Engineer: What surface of the target does this nanobody cover?

Analyst: A patch of helices and neighboring loops, mixing hydrophobic and polar side chains, on an NlpC/P60 domain-containing protein from Gammaproteobacteria. All structures and binding changes here are computed predictions, not laboratory measurements.

Engineer: The target sequence is: MTRIGLLLLGVVLGGCAWKGGGLPDDSPATQALRQQILVETLGQIGRPYRYGGGDGAGFDCSGLALHVYADVGIQLPRTAAKQMKVGRSIRASDARPGDLQFFRINGGHHVVVDIGNGRGVHAPAPGRTVEIARIDSDWWQKRRLKTVRVLP

The starting nanobody, numbered sequentially rather than by an antibody scheme, is: EVQLVESGGGVVQPGGSLRLSCAASGFEISSYLMYWYRQAAGIERELIASISKGGTAIYVDSVKGRFTISRDNSENTMYLQMNSLRAEDTGLYYCAKVEIAGGVGGYVEKPSEYWGQGTLVTVSS

The predicted pose of the binder on its target:
């Protein structure tokens, strides 16, 4: 939820209000952290999937999340299951760029870095590369476990 | 023993350029997220630019395209190249080392405990 409102009756004074159970607005420092993570995450697109990978030579899903958060000084746990337990649980509709979206895929935990507008970046599977996914699609929504906010 | 020393400020006409330096001691600048702040008279310090451990730079909209943050790890120094300066850029400029603490349940940015004297930038016609 932003504290800045969008007036439906014509005059807009300094922002938007979405009446839907949003969260407090990010501070300027948190906005900068989200942008840092977003840019670092997008920079990994095309890197190969590598089981146990956590650097530019290749990633698995939780290794990608761990890598981009380390860039701003936040050390996440190594596995997606443990990553799902850090930070604050939030509604999926309240996600902002940098938040972590968790899914059950093939019996395991899968993490996707949210990049806004119903999209996320993840390391999908052996033989593939870090890529964008439309996580607001039915296939992803049916597999959703949790949305987590790590950033302050 | 952590120290940050800002320099490179001065008086410049609108449209001019300055390059600010932030010399660090007591820690390695490349191991931390680093910020540049600006403080105009009567206003709290505002974040204007950041550079991550891996070198990714982010800017607030008011300086994007005009300012460039960089660092030289061998000199343990961060820079702010300021081009196309405007009167609204006038202020005292500070750098800061950023630390984020926490874990399960939440993360918080620790308030900076140490500030340098800053370096004054004056843009006047």

How do they meet?

Analyst: Mostly through the binder's CDR2 loop, which hydrogen-bonds to target Gln36, Glu40 and Asp71. From CDR3, Ile100 rests against target Leu33 and Ile74.

Engineer: What does Lys53→Glu do in the binder's CDR2?

Analyst: It is predicted to be strongly deleterious. Lys53 lies against target Asp71, and their backbones share a hydrogen bond. With glutamate, the binder has no reliable placement. Repulsion between the two acids may contribute.

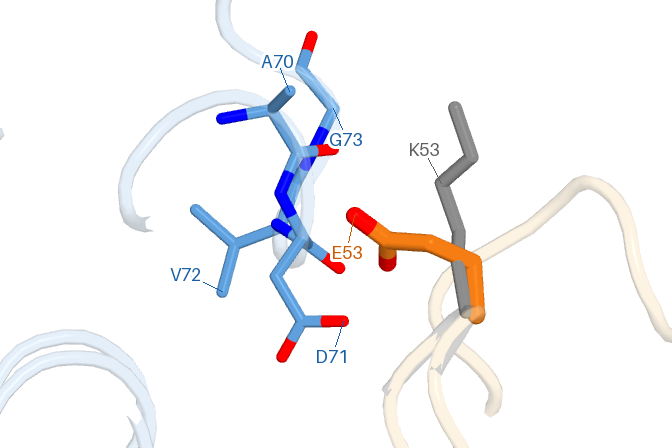
Lys53→Glu overlaid on the starting pose near target Asp71 and Val72, with the old side chain gray, the new one orange and target residues blue. Only one of the repeated predictions is pictured each time, with dashes for its possible hydrogen bonds; the text counts only contacts that most of the models share.

Engineer: And Ser50→Arg, also in CDR2?

Analyst: The prediction is strongly deleterious. Ser50 hydrogen-bonds to target Gln36, whereas the arginine variant finds no convincing fit. A long, charged side chain probably cannot occupy the space of a small hydroxyl.

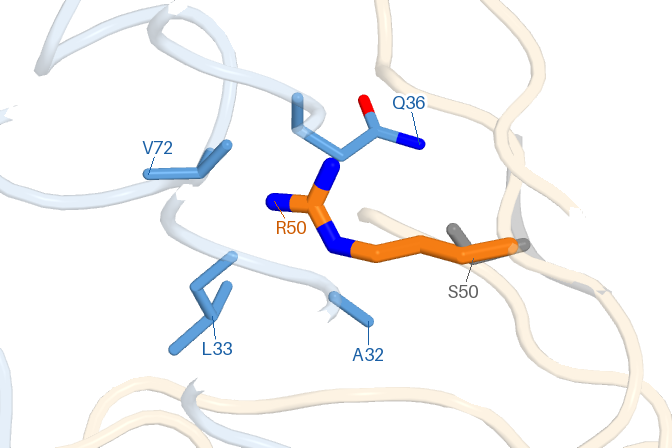
Ser50→Arg overlaid on the starting pose near target Ala32, Leu33 and Gln36.

Engineer: What about Ser50→Lys?

Analyst: That too is predicted to be strongly deleterious. No dependable complex replaces the one in which serine bonds to target Gln36. Both replacements are long and positive, so size and charge cannot be separated as causes.

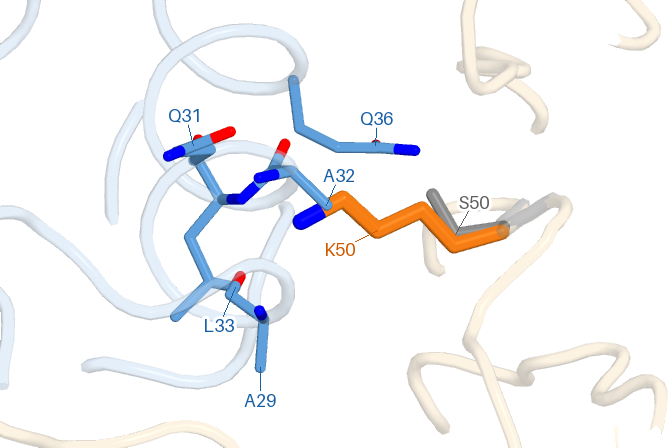
Ser50→Lys overlaid on the starting pose near target Ala29, Ala32 and Gln36.

Engineer: How does Thr56→Val fare, further along CDR2?

Analyst: A large deleterious effect is predicted. Thr56 touches target Val39, hydrogen-bonds to Glu40 and makes a backbone hydrogen bond with Gln36. Valine leaves the binding mode uncertain. It has nearly threonine's shape but no hydroxyl, which suggests that polarity matters here.

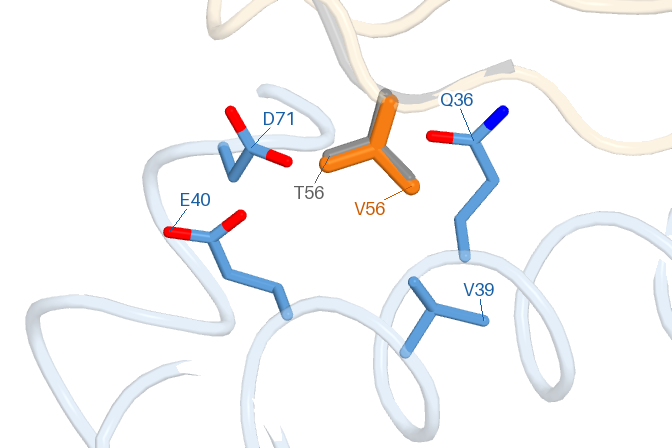
Thr56→Val overlaid on the starting pose near target Gln36, Val39 and Glu40.

Engineer: What about Leu33→Tyr in the binder's CDR1?

Analyst: It is predicted to be highly deleterious. The binder's leucine only grazes target Leu33, Gln36 and Val72, yet the tyrosine variant cannot be placed with confidence. There may be too little room for an aromatic ring.

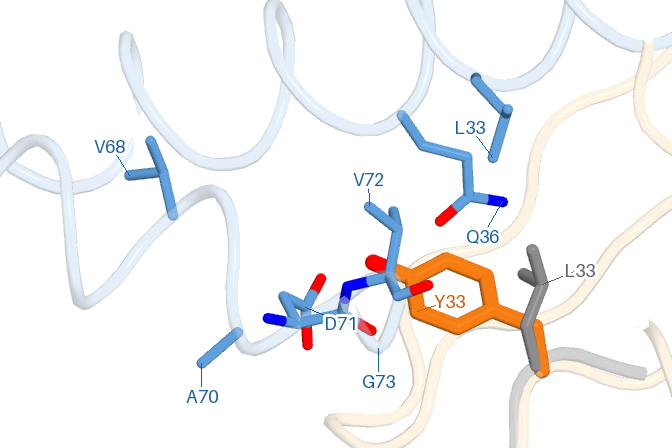
Binder Leu33→Tyr overlaid on the starting pose near target Leu33, Gln36 and Val72.

Engineer: Back in CDR2, what does Lys53→Leu do?

Analyst: Against the starting design, it is predicted to be strongly deleterious. Lysine's contacts with target Asp71 give way to an unresolved arrangement. Leucine adds no negative charge, so losing the positive charge near that aspartate may itself be costly in this design.

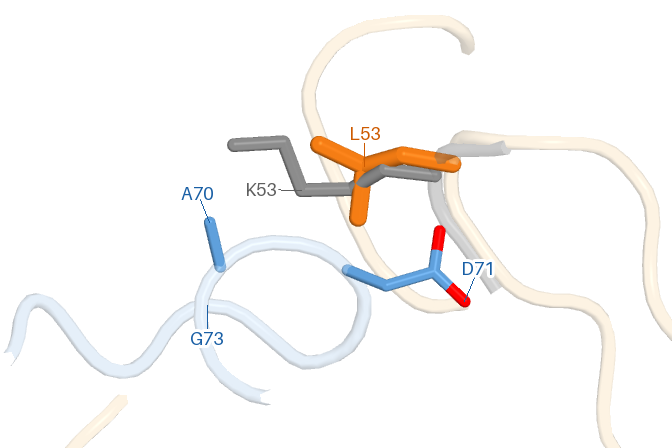
Lys53→Leu overlaid on the starting pose near target Ala70, Asp71 and Gly73.

Engineer: And Gly102→Leu in CDR3?

Analyst: This substitution is predicted to be beneficial, and the variant replaces the start as the incumbent, the best design so far. Glycine has no consistent target contact, while leucine packs against target Ile74 and the binder shifts. Covering that hydrophobic side chain plausibly provides an anchor outside CDR2.

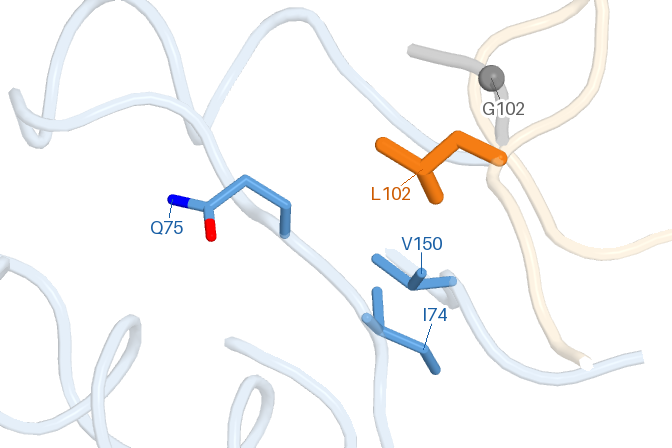
Gly102→Leu with target Ile74, Gln75 and Val150.

Engineer: What does Lys53→Leu do with Leu102 in place?

Analyst: Now it is predicted to be beneficial, and it joins the incumbent. Leu53 keeps lysine's backbone hydrogen bond and packing with target Asp71, and also reaches Val72 and Gly73 as the binder repositions. The same substitution thus has opposite outcomes in two backgrounds. Perhaps Leu102 steadies the complex enough for broader packing to outweigh the lost charge.

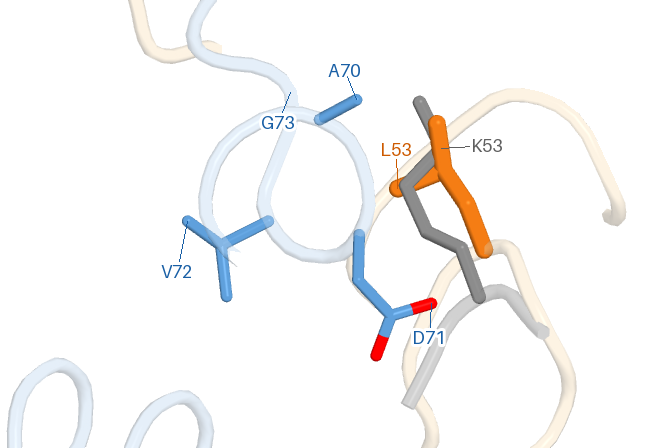
Lys53→Leu with target Asp71, Val72 and Gly73.

Engineer: How about Leu53→Val?

Analyst: Strongly deleterious, by prediction. The binder moves, and valine retains the contacts with target Asp71 but loses Val72 and Gly73. Hydrophobicity alone seems insufficient without leucine's reach.

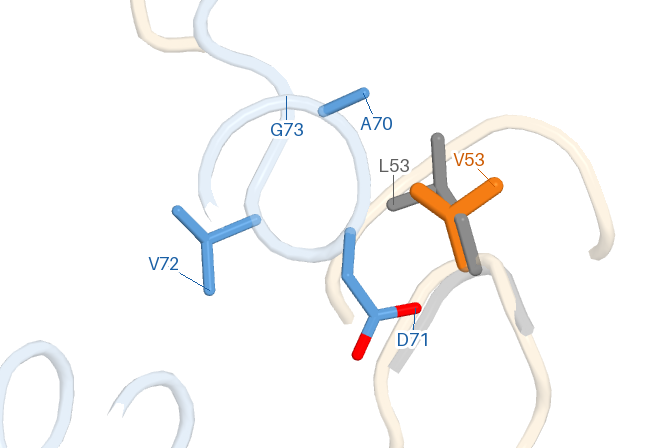
Leu53→Val with target Asp71, Val72 and Gly73.

Engineer: And next door, Gly54→Asp?

Analyst: It is predicted to be highly deleterious. Gly54 makes a backbone hydrogen bond to target Asp71, and the variant has no trustworthy pose. Aspartate could be repelled by target Asp71 and Glu40, or strain a turn that needs glycine.

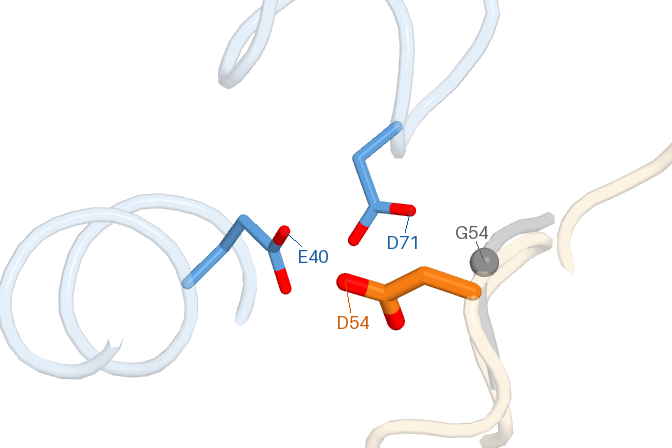
Gly54→Asp overlaid on the incumbent's pose near target Glu40 and Asp71.

Engineer: What happens with Leu102→Ser in CDR3?

Analyst: The predicted effect is large and deleterious. Serine loses leucine's packing on target Ile74, and the pose changes. Binder Gly106 loses its backbone hydrogen bond with target Gly87, while binder Tyr107 and Val108 leave target Arg88 and Ile74, respectively. Tyr107 gains packing on target Ile74 and a backbone bond with Val150, apparently without compensating. Like glycine, serine seems too small to fill this site.

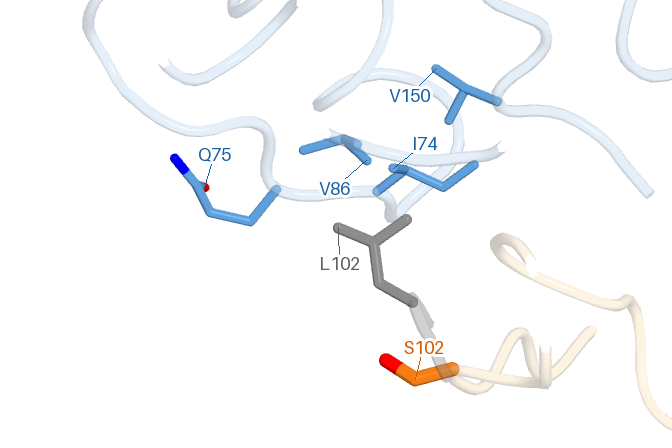
Leu102→Ser with target Ile74, Val86 and Val150.

Engineer: What about Ile58→Phe, at the end of CDR2?

Analyst: It is predicted to be beneficial and is carried forward with both leucines. Isoleucine contacts target Gln35, Gln36 and Val39, whereas phenylalanine lies against Gln31, Ala32 and Gln35. As the binder shifts, its framework Leu47 meets target Pro28 and Ala29, and its Thr56 packs against Gln36. In exchange, Thr56 loses its hydrogen bond to target Glu40, and binder Leu33 and Tyr107 lose packing on target Gln36 and Val150, respectively. Wider coverage of the helix may explain the gain.

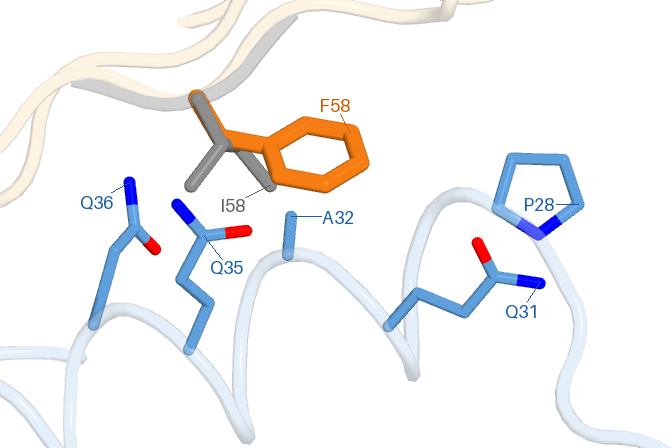
Ile58→Phe, with the previous binder overlaid on the new pose, near target Gln31, Ala32 and Gln35.

Engineer: And Val108→Trp in CDR3?

Analyst: The prediction is strongly deleterious. Valine sits against target Val150 and Pro152, while tryptophan contacts Ile74 and Val150. Binder Leu33 regains target Gln36, Thr56 regains its bond to Glu40, and binder Pro111 meets target Ala29. However, the Leu47 and Thr56 packing that arrives with Phe58 disappears. The bulky ring may disturb how the rest of the binder sits.

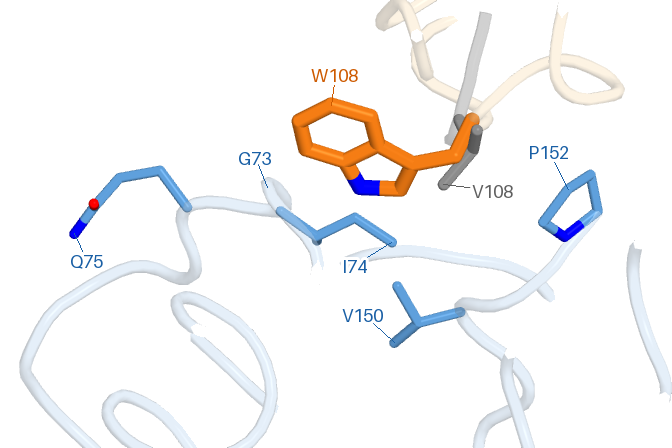
Val108→Trp with target Ile74, Val150 and Pro152.

Engineer: How does Ser52→Asn fare in CDR2?

Analyst: It is predicted to be highly deleterious. Ser52 nestles against target Gln36 and Asp71, hydrogen-bonding to the latter. Asparagine can also form hydrogen bonds, but yields no well-defined complex, suggesting that the space is tight.

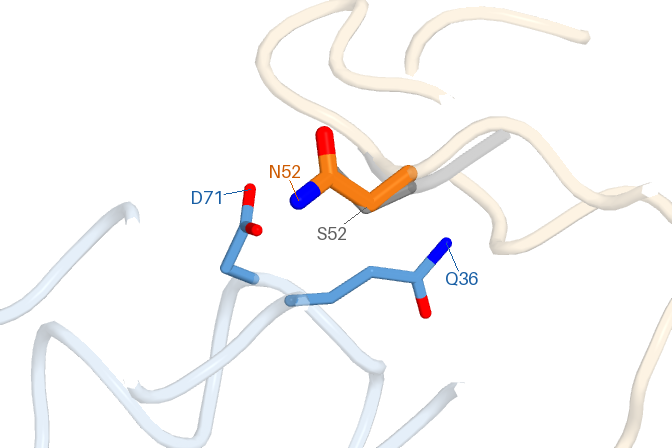
Ser52→Asn overlaid on the incumbent's pose near target Gln36 and Asp71.

Engineer: What about its neighbor, Ile51→Tyr?

Analyst: A strongly deleterious result is predicted. Ile51 only brushes target Gln36, yet the variant has no credible placement. That contact does not explain the result, though tyrosine might disrupt the nanobody's own packing beneath CDR2.

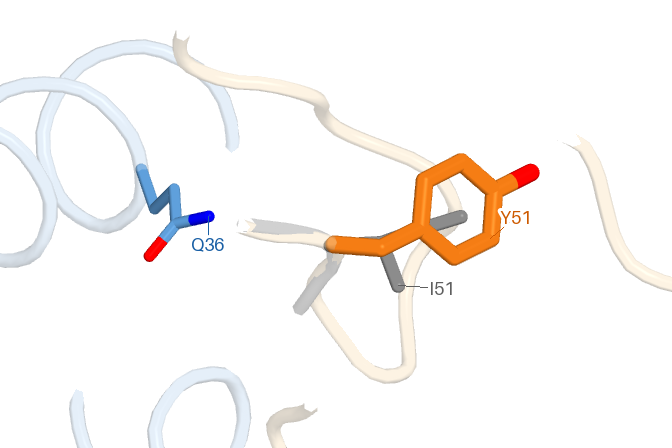
Ile51→Tyr overlaid on the incumbent's pose near target Gln36.

Engineer: And Ser52→Val?

Analyst: Also predicted to be strongly deleterious. Valine has no hydroxyl to offer target Asp71, and the binder's position becomes uncertain. Together with asparagine, it suggests that this position needs both small size and hydrogen bonding.

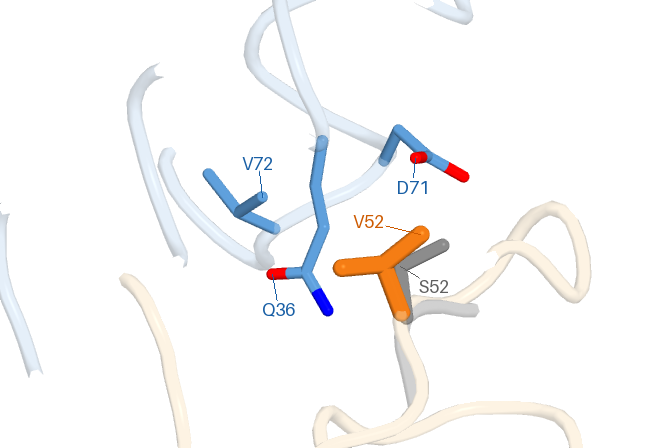
Ser52→Val overlaid on the incumbent's pose near target Gln36, Asp71 and Val72.

Engineer: What does Ile29→Leu do in CDR1?

Analyst: It is predicted to be neutral, so the incumbent keeps isoleucine. Neither residue makes a persistent target contact, consistent with a conservative exchange away from the interface.

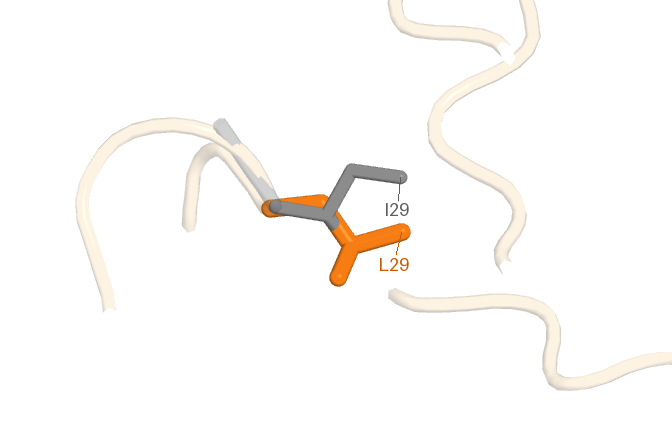
Ile29→Leu, with no target residue close enough to be drawn.

Engineer: Which design is best overall?

Analyst: The one carrying Lys53→Leu/Ile58→Phe/Gly102→Leu. The combination is predicted to be strongly beneficial relative to the start, with a confidently modelled interface. Its sequence is: EVQLVESGGGVVQPGGSLRLSCAASGFEISSYLMYWYRQAAGIERELIASISLGGTAFYVDSVKGRFTISRDNSENTMYLQMNSLRAEDTGLYYCAKVEIALGVGGYVEKPSEYWGQGTLVTVSS

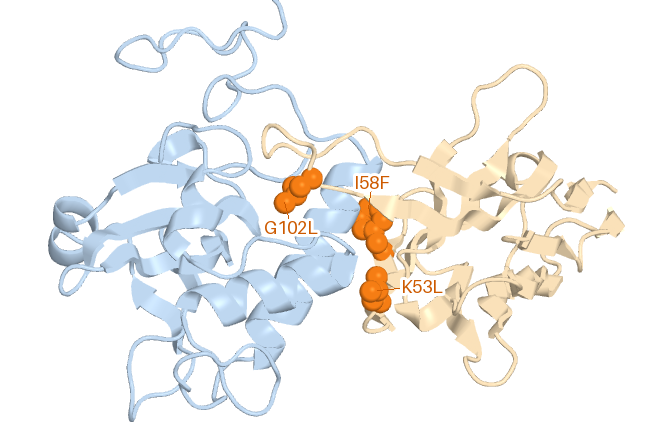
The whole final complex, with the target pale blue, the binder pale orange and the side chains that differ from the start as orange spheres.

Engineer: So what does this target want from a binder?

Analyst: The predictions favor a compact polar center with hydrophobic packing on either side. At the center, binder Ser50, Ser52, Gly54 and Thr56 hydrogen-bond to target Gln36 and Asp71, a job that appears to suit small hydroxyl side chains and glycine.

On one side, aromatic Phe58 and framework Leu47 cover the target helix from Pro28 to Gln35. On the other, aliphatic Ile100 and Leu102 share target Ile74, with Leu102 also reaching Leu76 and Val86 in the final model. Binder Gly106 and Tyr107 meet target Gly87, and binder Val108 lies against target Val150 and Pro152. Leucine is favored at binder position 53, against target Asp71 and Val72, but only once Leu102 is present.

The predictions argue against long positive side chains at binder position 50, acids at 53 or 54, and losing the hydroxyl at 52 or 56. They also disfavor shortening the leucines at 53 and 102, or placing large aromatic rings at 33, 51 or 108.